The target is a bacterial cupin type-2 domain-containing protein.

Target sequence: MAHDDVPVVTRAGEEDRSTGQSGGAIRISGVSIQHTPATKLWFGQVSNSPGYRSFPHHHGEAETGGYVLRGKGRIYFGEGYRQWLDMSEGDWVFVPPFMPHVEANMSTTDDLVWLTARTPENIVVNLDDVDDDTLEGYARA

Starting antibody Fv, with heavy (HC) and light (LC) chains each numbered sequentially: VH: EVQLVESGGGLVQPGGSLRLSCAASGFTFKPRRMNWVRQAPGKGLEWVSWISYDSRYIYYADSVKGRFTISRDNAKNSLSLQMNSLRDEDTAVYYCARNIDQEDVQAMDVWGQGTTVTVSS VL: DIQMTQSPSSVSASVGDRVTITCRASQGIGRYLAWYQQKPGKAPKFLIYAASRLQSGVPSRFSGSGSGTDFTLTISSLQPEDFATYYCLQTKSDPYTFGGGTKVEIK

This is the structural model for those sequences.
Amino acid sequence: MAHDDVPVVTRAGEEDRSTGQSGGAIRISGVSIQHTPATKLWFGQVSNSPGYRSFPHHHGEAETGGYVLRGKGRIYFGEGYRQWLDMSEGDWVFVPPFMPHVEANMSTTDDLVWLTARTPENIVVNLDDVDDDTLEGYARA
Amino acid sequence: EVQLVESGGGLVQPGGSLRLSCAASGFTFKPRRMNWVRQAPGKGLEWVSWISYDSRYIYYADSVKGRFTISRDNAKNSLSLQMNSLRDEDTAVYYCARNIDQEDVQAMDVWGQGTTVTVSS
Amino acid sequence: DIQMTQSPSSVSASVGDRVTITCRASQGIGRYLAWYQQKPGKAPKFLIYAASRLQSGVPSRFSGSGSGTDFTLTISSLQPEDFATYYCLQTKSDPYTFGGGTKVEIK
């Protein structure tokens, strides 16, 4: 049994893969309530296939930090999702609580891979979908 | 007012077929994993099947694999269970259930009232 | 398949009593464990997810604990509306499996 007051290492390849998976997105968890002593932190890796985009969603009270390991993404937000910010390799991202948004892989050929951390827990609240044509510059693979 | 309403239950002979439906309202249906769960008279709960939002991933309990087919129609906000080659042990109340909207947990947060299937000679 | 062993199968208790129900998984399931309440003739009601987190609207007298293989649901002060059957559910691996249930009855 692990001791409560000591650091824990999740070894590469031993991440929790029992998280929700959806078409075009693979999520693995390195730090979470599920397999570490963490109670207020989720930290994982997300891989998005070419042309992937999420449903519109927000993260409730949770704050999200991201770091792009590879590829090019875009986060759409604001009224009608008409605003957006690009993110690419080496960029850092913050998404505030309750902010409706859509993330997309802007490549039709390469994966987008990024790390995400979420506090106090890994919350996703899905919203009504939008047409792809609403999303400036987005192309389905 | 989130609701799931099952229908299509009834009396059927062994070897027969029946199709159950579940109508969803009051929430955004498409992104949700959906489940069927059953309960035989006087017995506990048994998970039957789930289907992903886009129908790409589907799992069945061994007891029904090859005989039951789960499907969904996202345009109609509906979930279905086609049950073939029915057996006496399939007699149960069948519940439609929605998965919780969180990525690092799986649980069924909203349930319908159930529809009764009776398989009897 | 992961077998969920729930105990006791029934308990007789009075209003105001502390009631403890346990659930044991045949292999480690992290905290992929939920608790449900079911009254006769009704659908199950969702109580707890991730072993210890209360669903919105669930009274604070309900609490859950545990990780790995051993889990506990506690009702700190039993109320008349709490007489029901309680089920645990593991969702770590397919197929999802329920415990056998614990019936909480009036003494």

All structures and effects on binding described here are computational predictions, not measurements.

## Mutant 1: LC K92A

LC K92A underperforms the starting design in silico. In CDR-L3, the lysine forms a salt bridge with target D16 and meets target S18 through packing and a backbone hydrogen bond. The mutant cannot be placed reliably on the target, plausibly because alanine has neither the charge nor the reach to pair with D16.

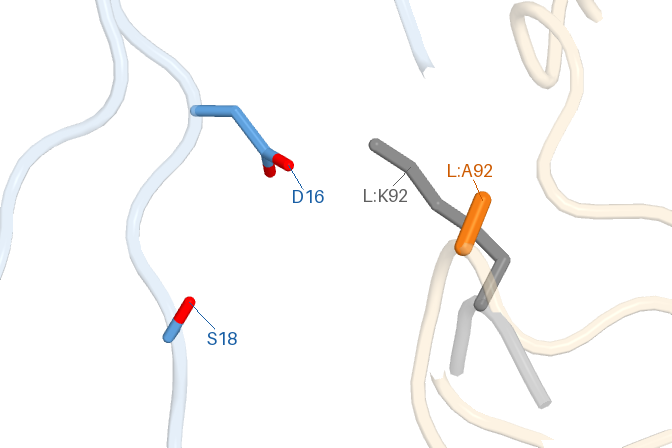
LC K92A beside target D16 and S18, with the old side chain gray, the new one orange and target residues blue. These views use one predicted model apiece and draw its polar contacts as dashes; the discussion ignores those that don't recur across predictions.

## Mutant 2: HC D101Q + LC Y32R

HC D101Q + LC Y32R roughly ties with the starting design in silico and is set aside. In CDR-H3, glutamine preserves the aspartate's hydrogen bonds to target N126 and adds packing against V125. In CDR-L1, arginine turns the tyrosine's hydrogen bond to target D16 into a salt bridge while still touching S18 and Q34. Shifts nearby may cancel these gains: HC D104 acquires a hydrogen bond to target W42 but loses one to Q34 and approaches the like-charged D16.

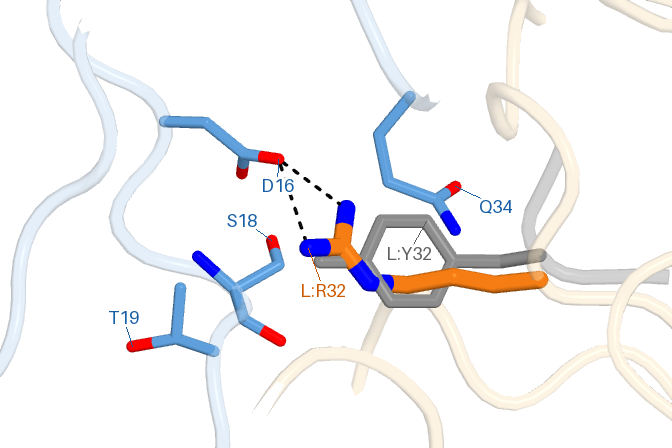
LC Y32R with target D16, S18, T19 and Q34.

## Mutant 3: HC Y53L

With HC Y53L, the antibody underperforms the starting design in silico. The CDR-H2 tyrosine rests against target S22 and F55, whereas the leucine's contacts are uncertain. A flat aromatic ring probably fits against F55 better than a branched aliphatic group does.

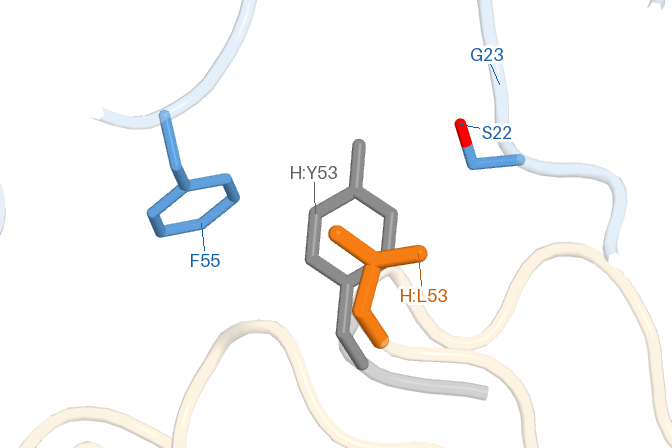
HC Y53L with target S22, G23 and F55.

## Mutant 4: LC R53Y

In silico, LC R53Y underperforms the starting design. This CDR-L2 arginine lies against target I33, hydrogen bonds to the T39 backbone and forms a salt bridge with E121. No dependable bound structure emerges for the mutant, but a rigid, neutral tyrosine seems unable to fill all three roles.

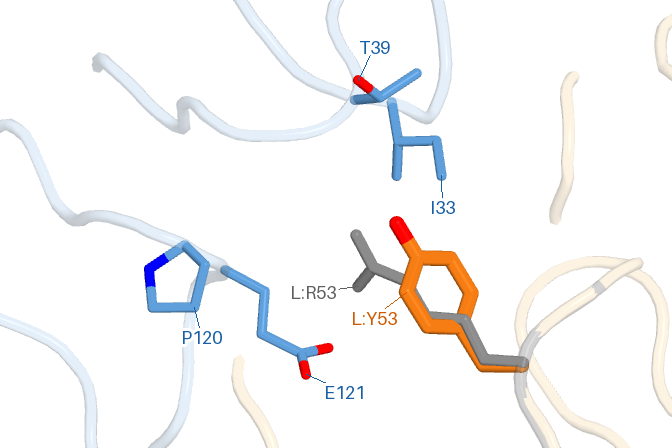
LC R53Y superimposed on the earlier design's pose, with target I33, T39, P120 and E121.

## Mutant 5: HC T28I

HC T28I outperforms the starting design in silico and becomes the best design so far. The CDR-H1 threonine touches target L127 and hydrogen bonds to D128. Isoleucine gives up that bond and packs against both residues, suggesting that extra nonpolar surface is worth more on this loop than the hydroxyl group.

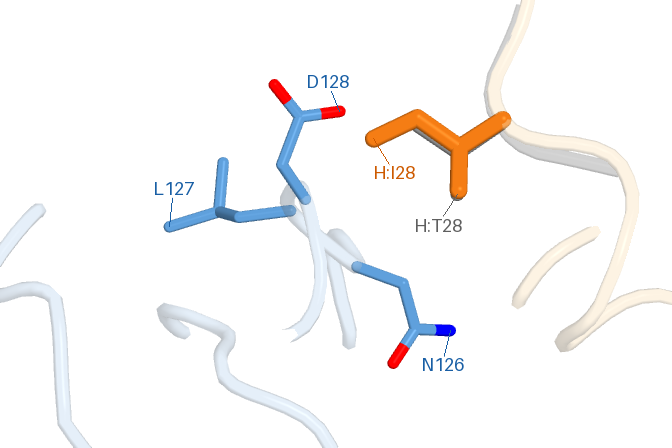
HC T28I with target N126, L127 and D128.

## Mutant 6: HC P31T

HC P31T underperforms the best design so far by a wide margin in silico. Proline nestles against target F55 and N126, and its replacement leaves the binding mode unresolved. Because proline also restricts the backbone, the mutation may disturb both this packing and the shape of CDR-H1.

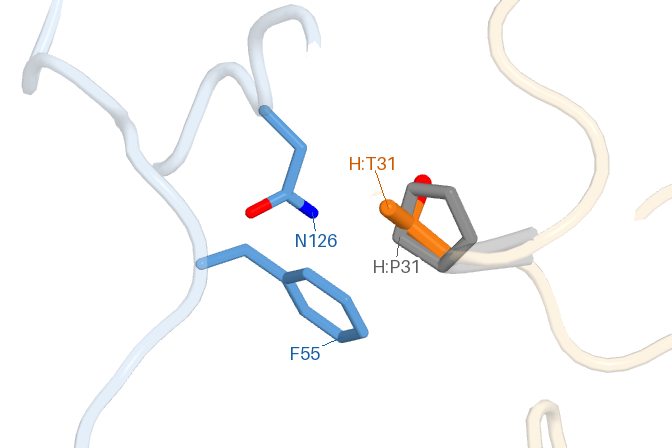
HC P31T with target F55 and N126.

## Mutant 7: LC Y32S

The LC Y32S mutant underperforms the best design so far in silico. Tyrosine covers target D16, S18 and Q34, with hydrogen bonds that reach D16 and the backbone of S18 and T19. Serine cannot be positioned with confidence, and although it retains a hydroxyl, it is probably too short to span these partners.

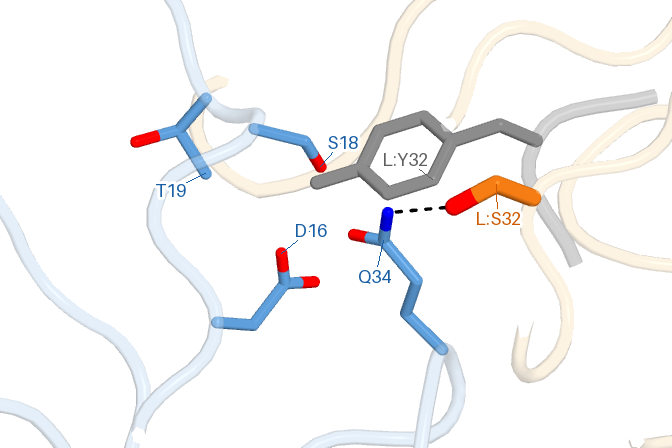
LC Y32S with target D16, S18, T19 and Q34.

## Mutant 8: HC P31N + HC D104S

Together, HC P31N + HC D104S greatly underperform the best design so far in silico. They remove the proline beside target F55 and N126, along with a CDR-H3 aspartate that packs against target W42 and N122 and makes a backbone hydrogen bond to Q34. The new contacts are unclear, and the loss cannot be assigned to either mutation alone.

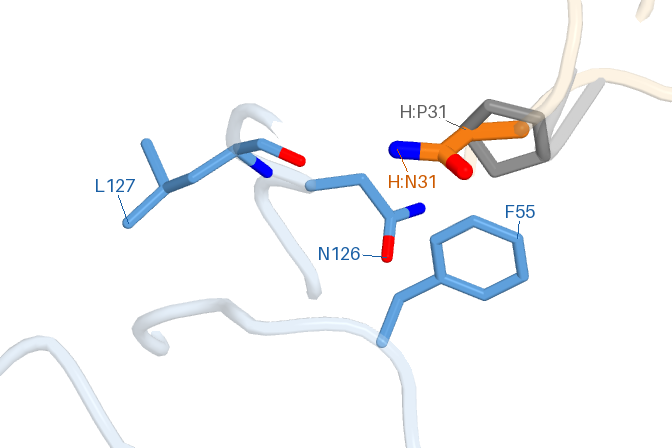
HC P31N superimposed on the earlier design's pose, with target F55, N126 and L127.

## Mutant 9: HC D104Y

Against the best design so far, HC D104Y underperforms severely in silico. The compact aspartate fits beside target W42 and N122, while the tyrosine mutant yields no trustworthy complex. Crowding by the ring, loss of the negative charge or both could be responsible.

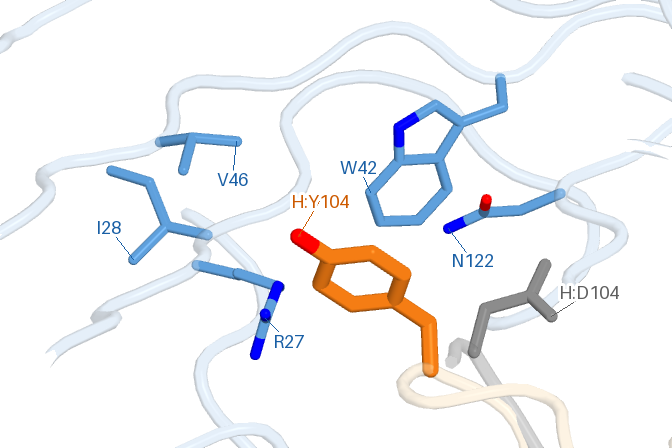
HC D104Y with target R27, I28, W42, V46 and N122.

## Mutant 10: HC D54I

HC D54I markedly underperforms the best design so far in silico. The aspartate only grazes target G23 and the isoleucine's placement is uncertain, so contacts do not explain the large effect. One possibility is that aspartate supports a turn in CDR-H2 that a β-branched residue disfavors.

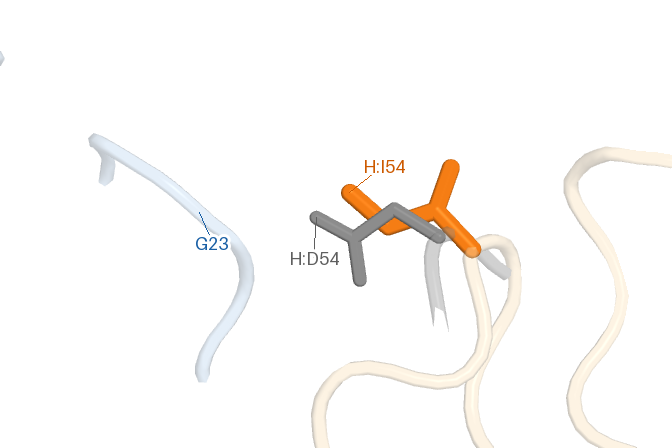
HC D54I with target G23.

## Mutant 11: HC R56E + LC G30Y

HC R56E + LC G30Y far outperforms the best design so far in silico, and both mutations are carried forward. In CDR-L1, glycine merely brushes target Q34, whereas tyrosine packs against H35. HC position 56, in CDR-H2, makes no lasting target contact with either charge.

Elsewhere, HC Q102 gains a hydrogen bond to target E121, and HC E103 and D104 gain bonds to target N122, while HC D101 and LC R31 lose some contacts. The new ring is an appealing explanation, but the charge reversal may act indirectly, and neither mutation is tested alone.

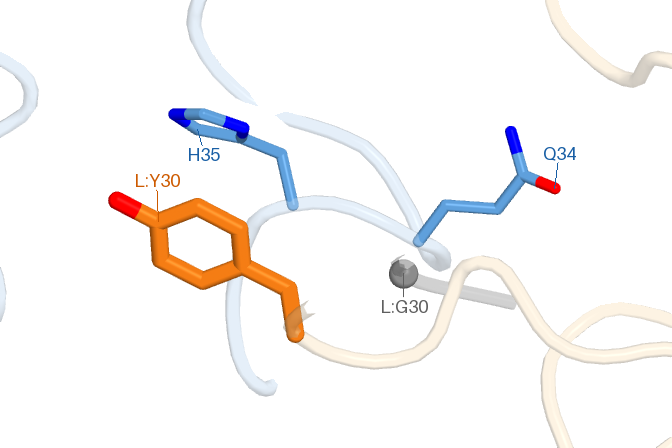
LC G30Y with target Q34 and H35.

## Mutant 12: HC A107D

Adding HC A107D gives a mutant that outperforms the best design so far in silico and replaces it. The CDR-H3 alanine has no consistent target contact, and aspartate only just reaches target Q34. The benefit may therefore be indirect: HC Y57 now packs against target G23 and LC R31 against target P37, although LC Y49 loses a hydrogen bond to target E121.

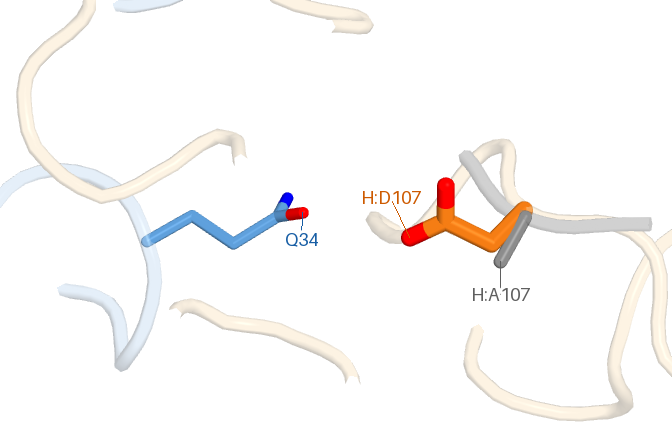
HC A107D with target Q34.

## Mutant 13: LC Y32N

In silico, LC Y32N heavily underperforms the best design so far. In this background, tyrosine packs against target D16, Q34 and H35 and hydrogen bonds to D16 and H35. Asparagine retains only the Q34 packing. As with serine, a short polar side chain appears unable to bridge the site.

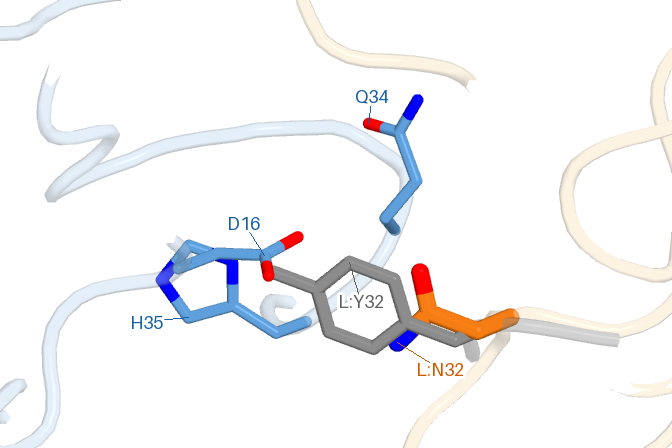
LC Y32N with target D16, Q34 and H35.

## Mutant 14: HC Y53F + HC D104T

The pair HC Y53F + HC D104T underperforms the best design so far in silico. Phenylalanine preserves the tyrosine's packing against target S22 and F55. Threonine touches target R27 but loses the aspartate's contacts with Q34, W42 and N122. This points toward HC D104T as the cause, though the missing tyrosine hydroxyl could also matter.

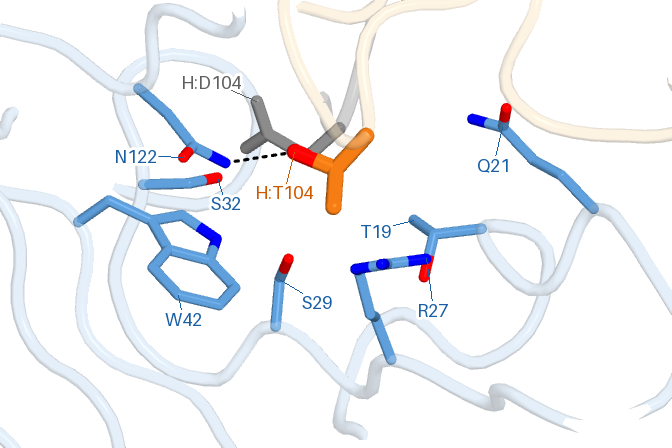
HC D104T with nearby target residues including R27, W42 and N122.

## What the predictions favor

The best design overall is mutant 12, which carries HC T28I + HC R56E + HC A107D + LC G30Y. It far outperforms the starting design in silico, and its interface is predicted with confidence.

Final sequence: VH: EVQLVESGGGLVQPGGSLRLSCAASGFIFKPRRMNWVRQAPGKGLEWVSWISYDSEYIYYADSVKGRFTISRDNAKNSLSLQMNSLRDEDTAVYYCARNIDQEDVQDMDVWGQGTTVTVSS VL: DIQMTQSPSSVSASVGDRVTITCRASQGIYRYLAWYQQKPGKAPKFLIYAASRLQSGVPSRFSGSGSGTDFTLTISSLQPEDFATYYCLQTKSDPYTFGGGTKVEIK

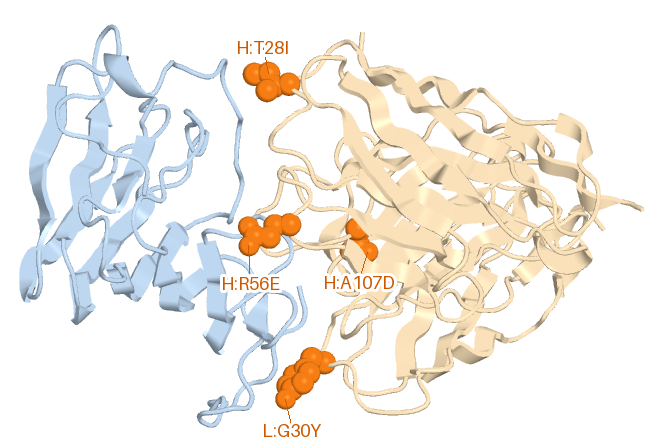
The final complex, with the target pale blue, the binder pale orange and side chains that differ from the start as orange spheres.

Around target F55 and N126–D128, the predictions favor close packing from isoleucine at HC 28, proline at HC 31 and an aromatic ring at HC 53. CDR-H3 supplies acidic residues: HC D104 sits against target W42 and N122, and HC E103, which is never varied, forms salt bridges with target R27 and R118. Acidic side chains are also favored with little direct contact at HC 54 and HC 107, and possibly at HC 56.

On the light chain, the models prefer lysine at LC 92 and arginine at LC 53, although the salt bridges these make at the start are absent from the final interface. LC 32 needs a long side chain that can hydrogen bond to target D16, with tyrosine the best supported and arginine tolerated in one double mutant. Tyrosine at LC 30, against target H35, is favored in combination with HC E56.

The changes to avoid, by these predictions, are shortening LC Y32 or LC K92, replacing HC P31 or HC D104, removing the ring of HC Y53, and exchanging HC D54 or LC R53 for a bulky neutral residue.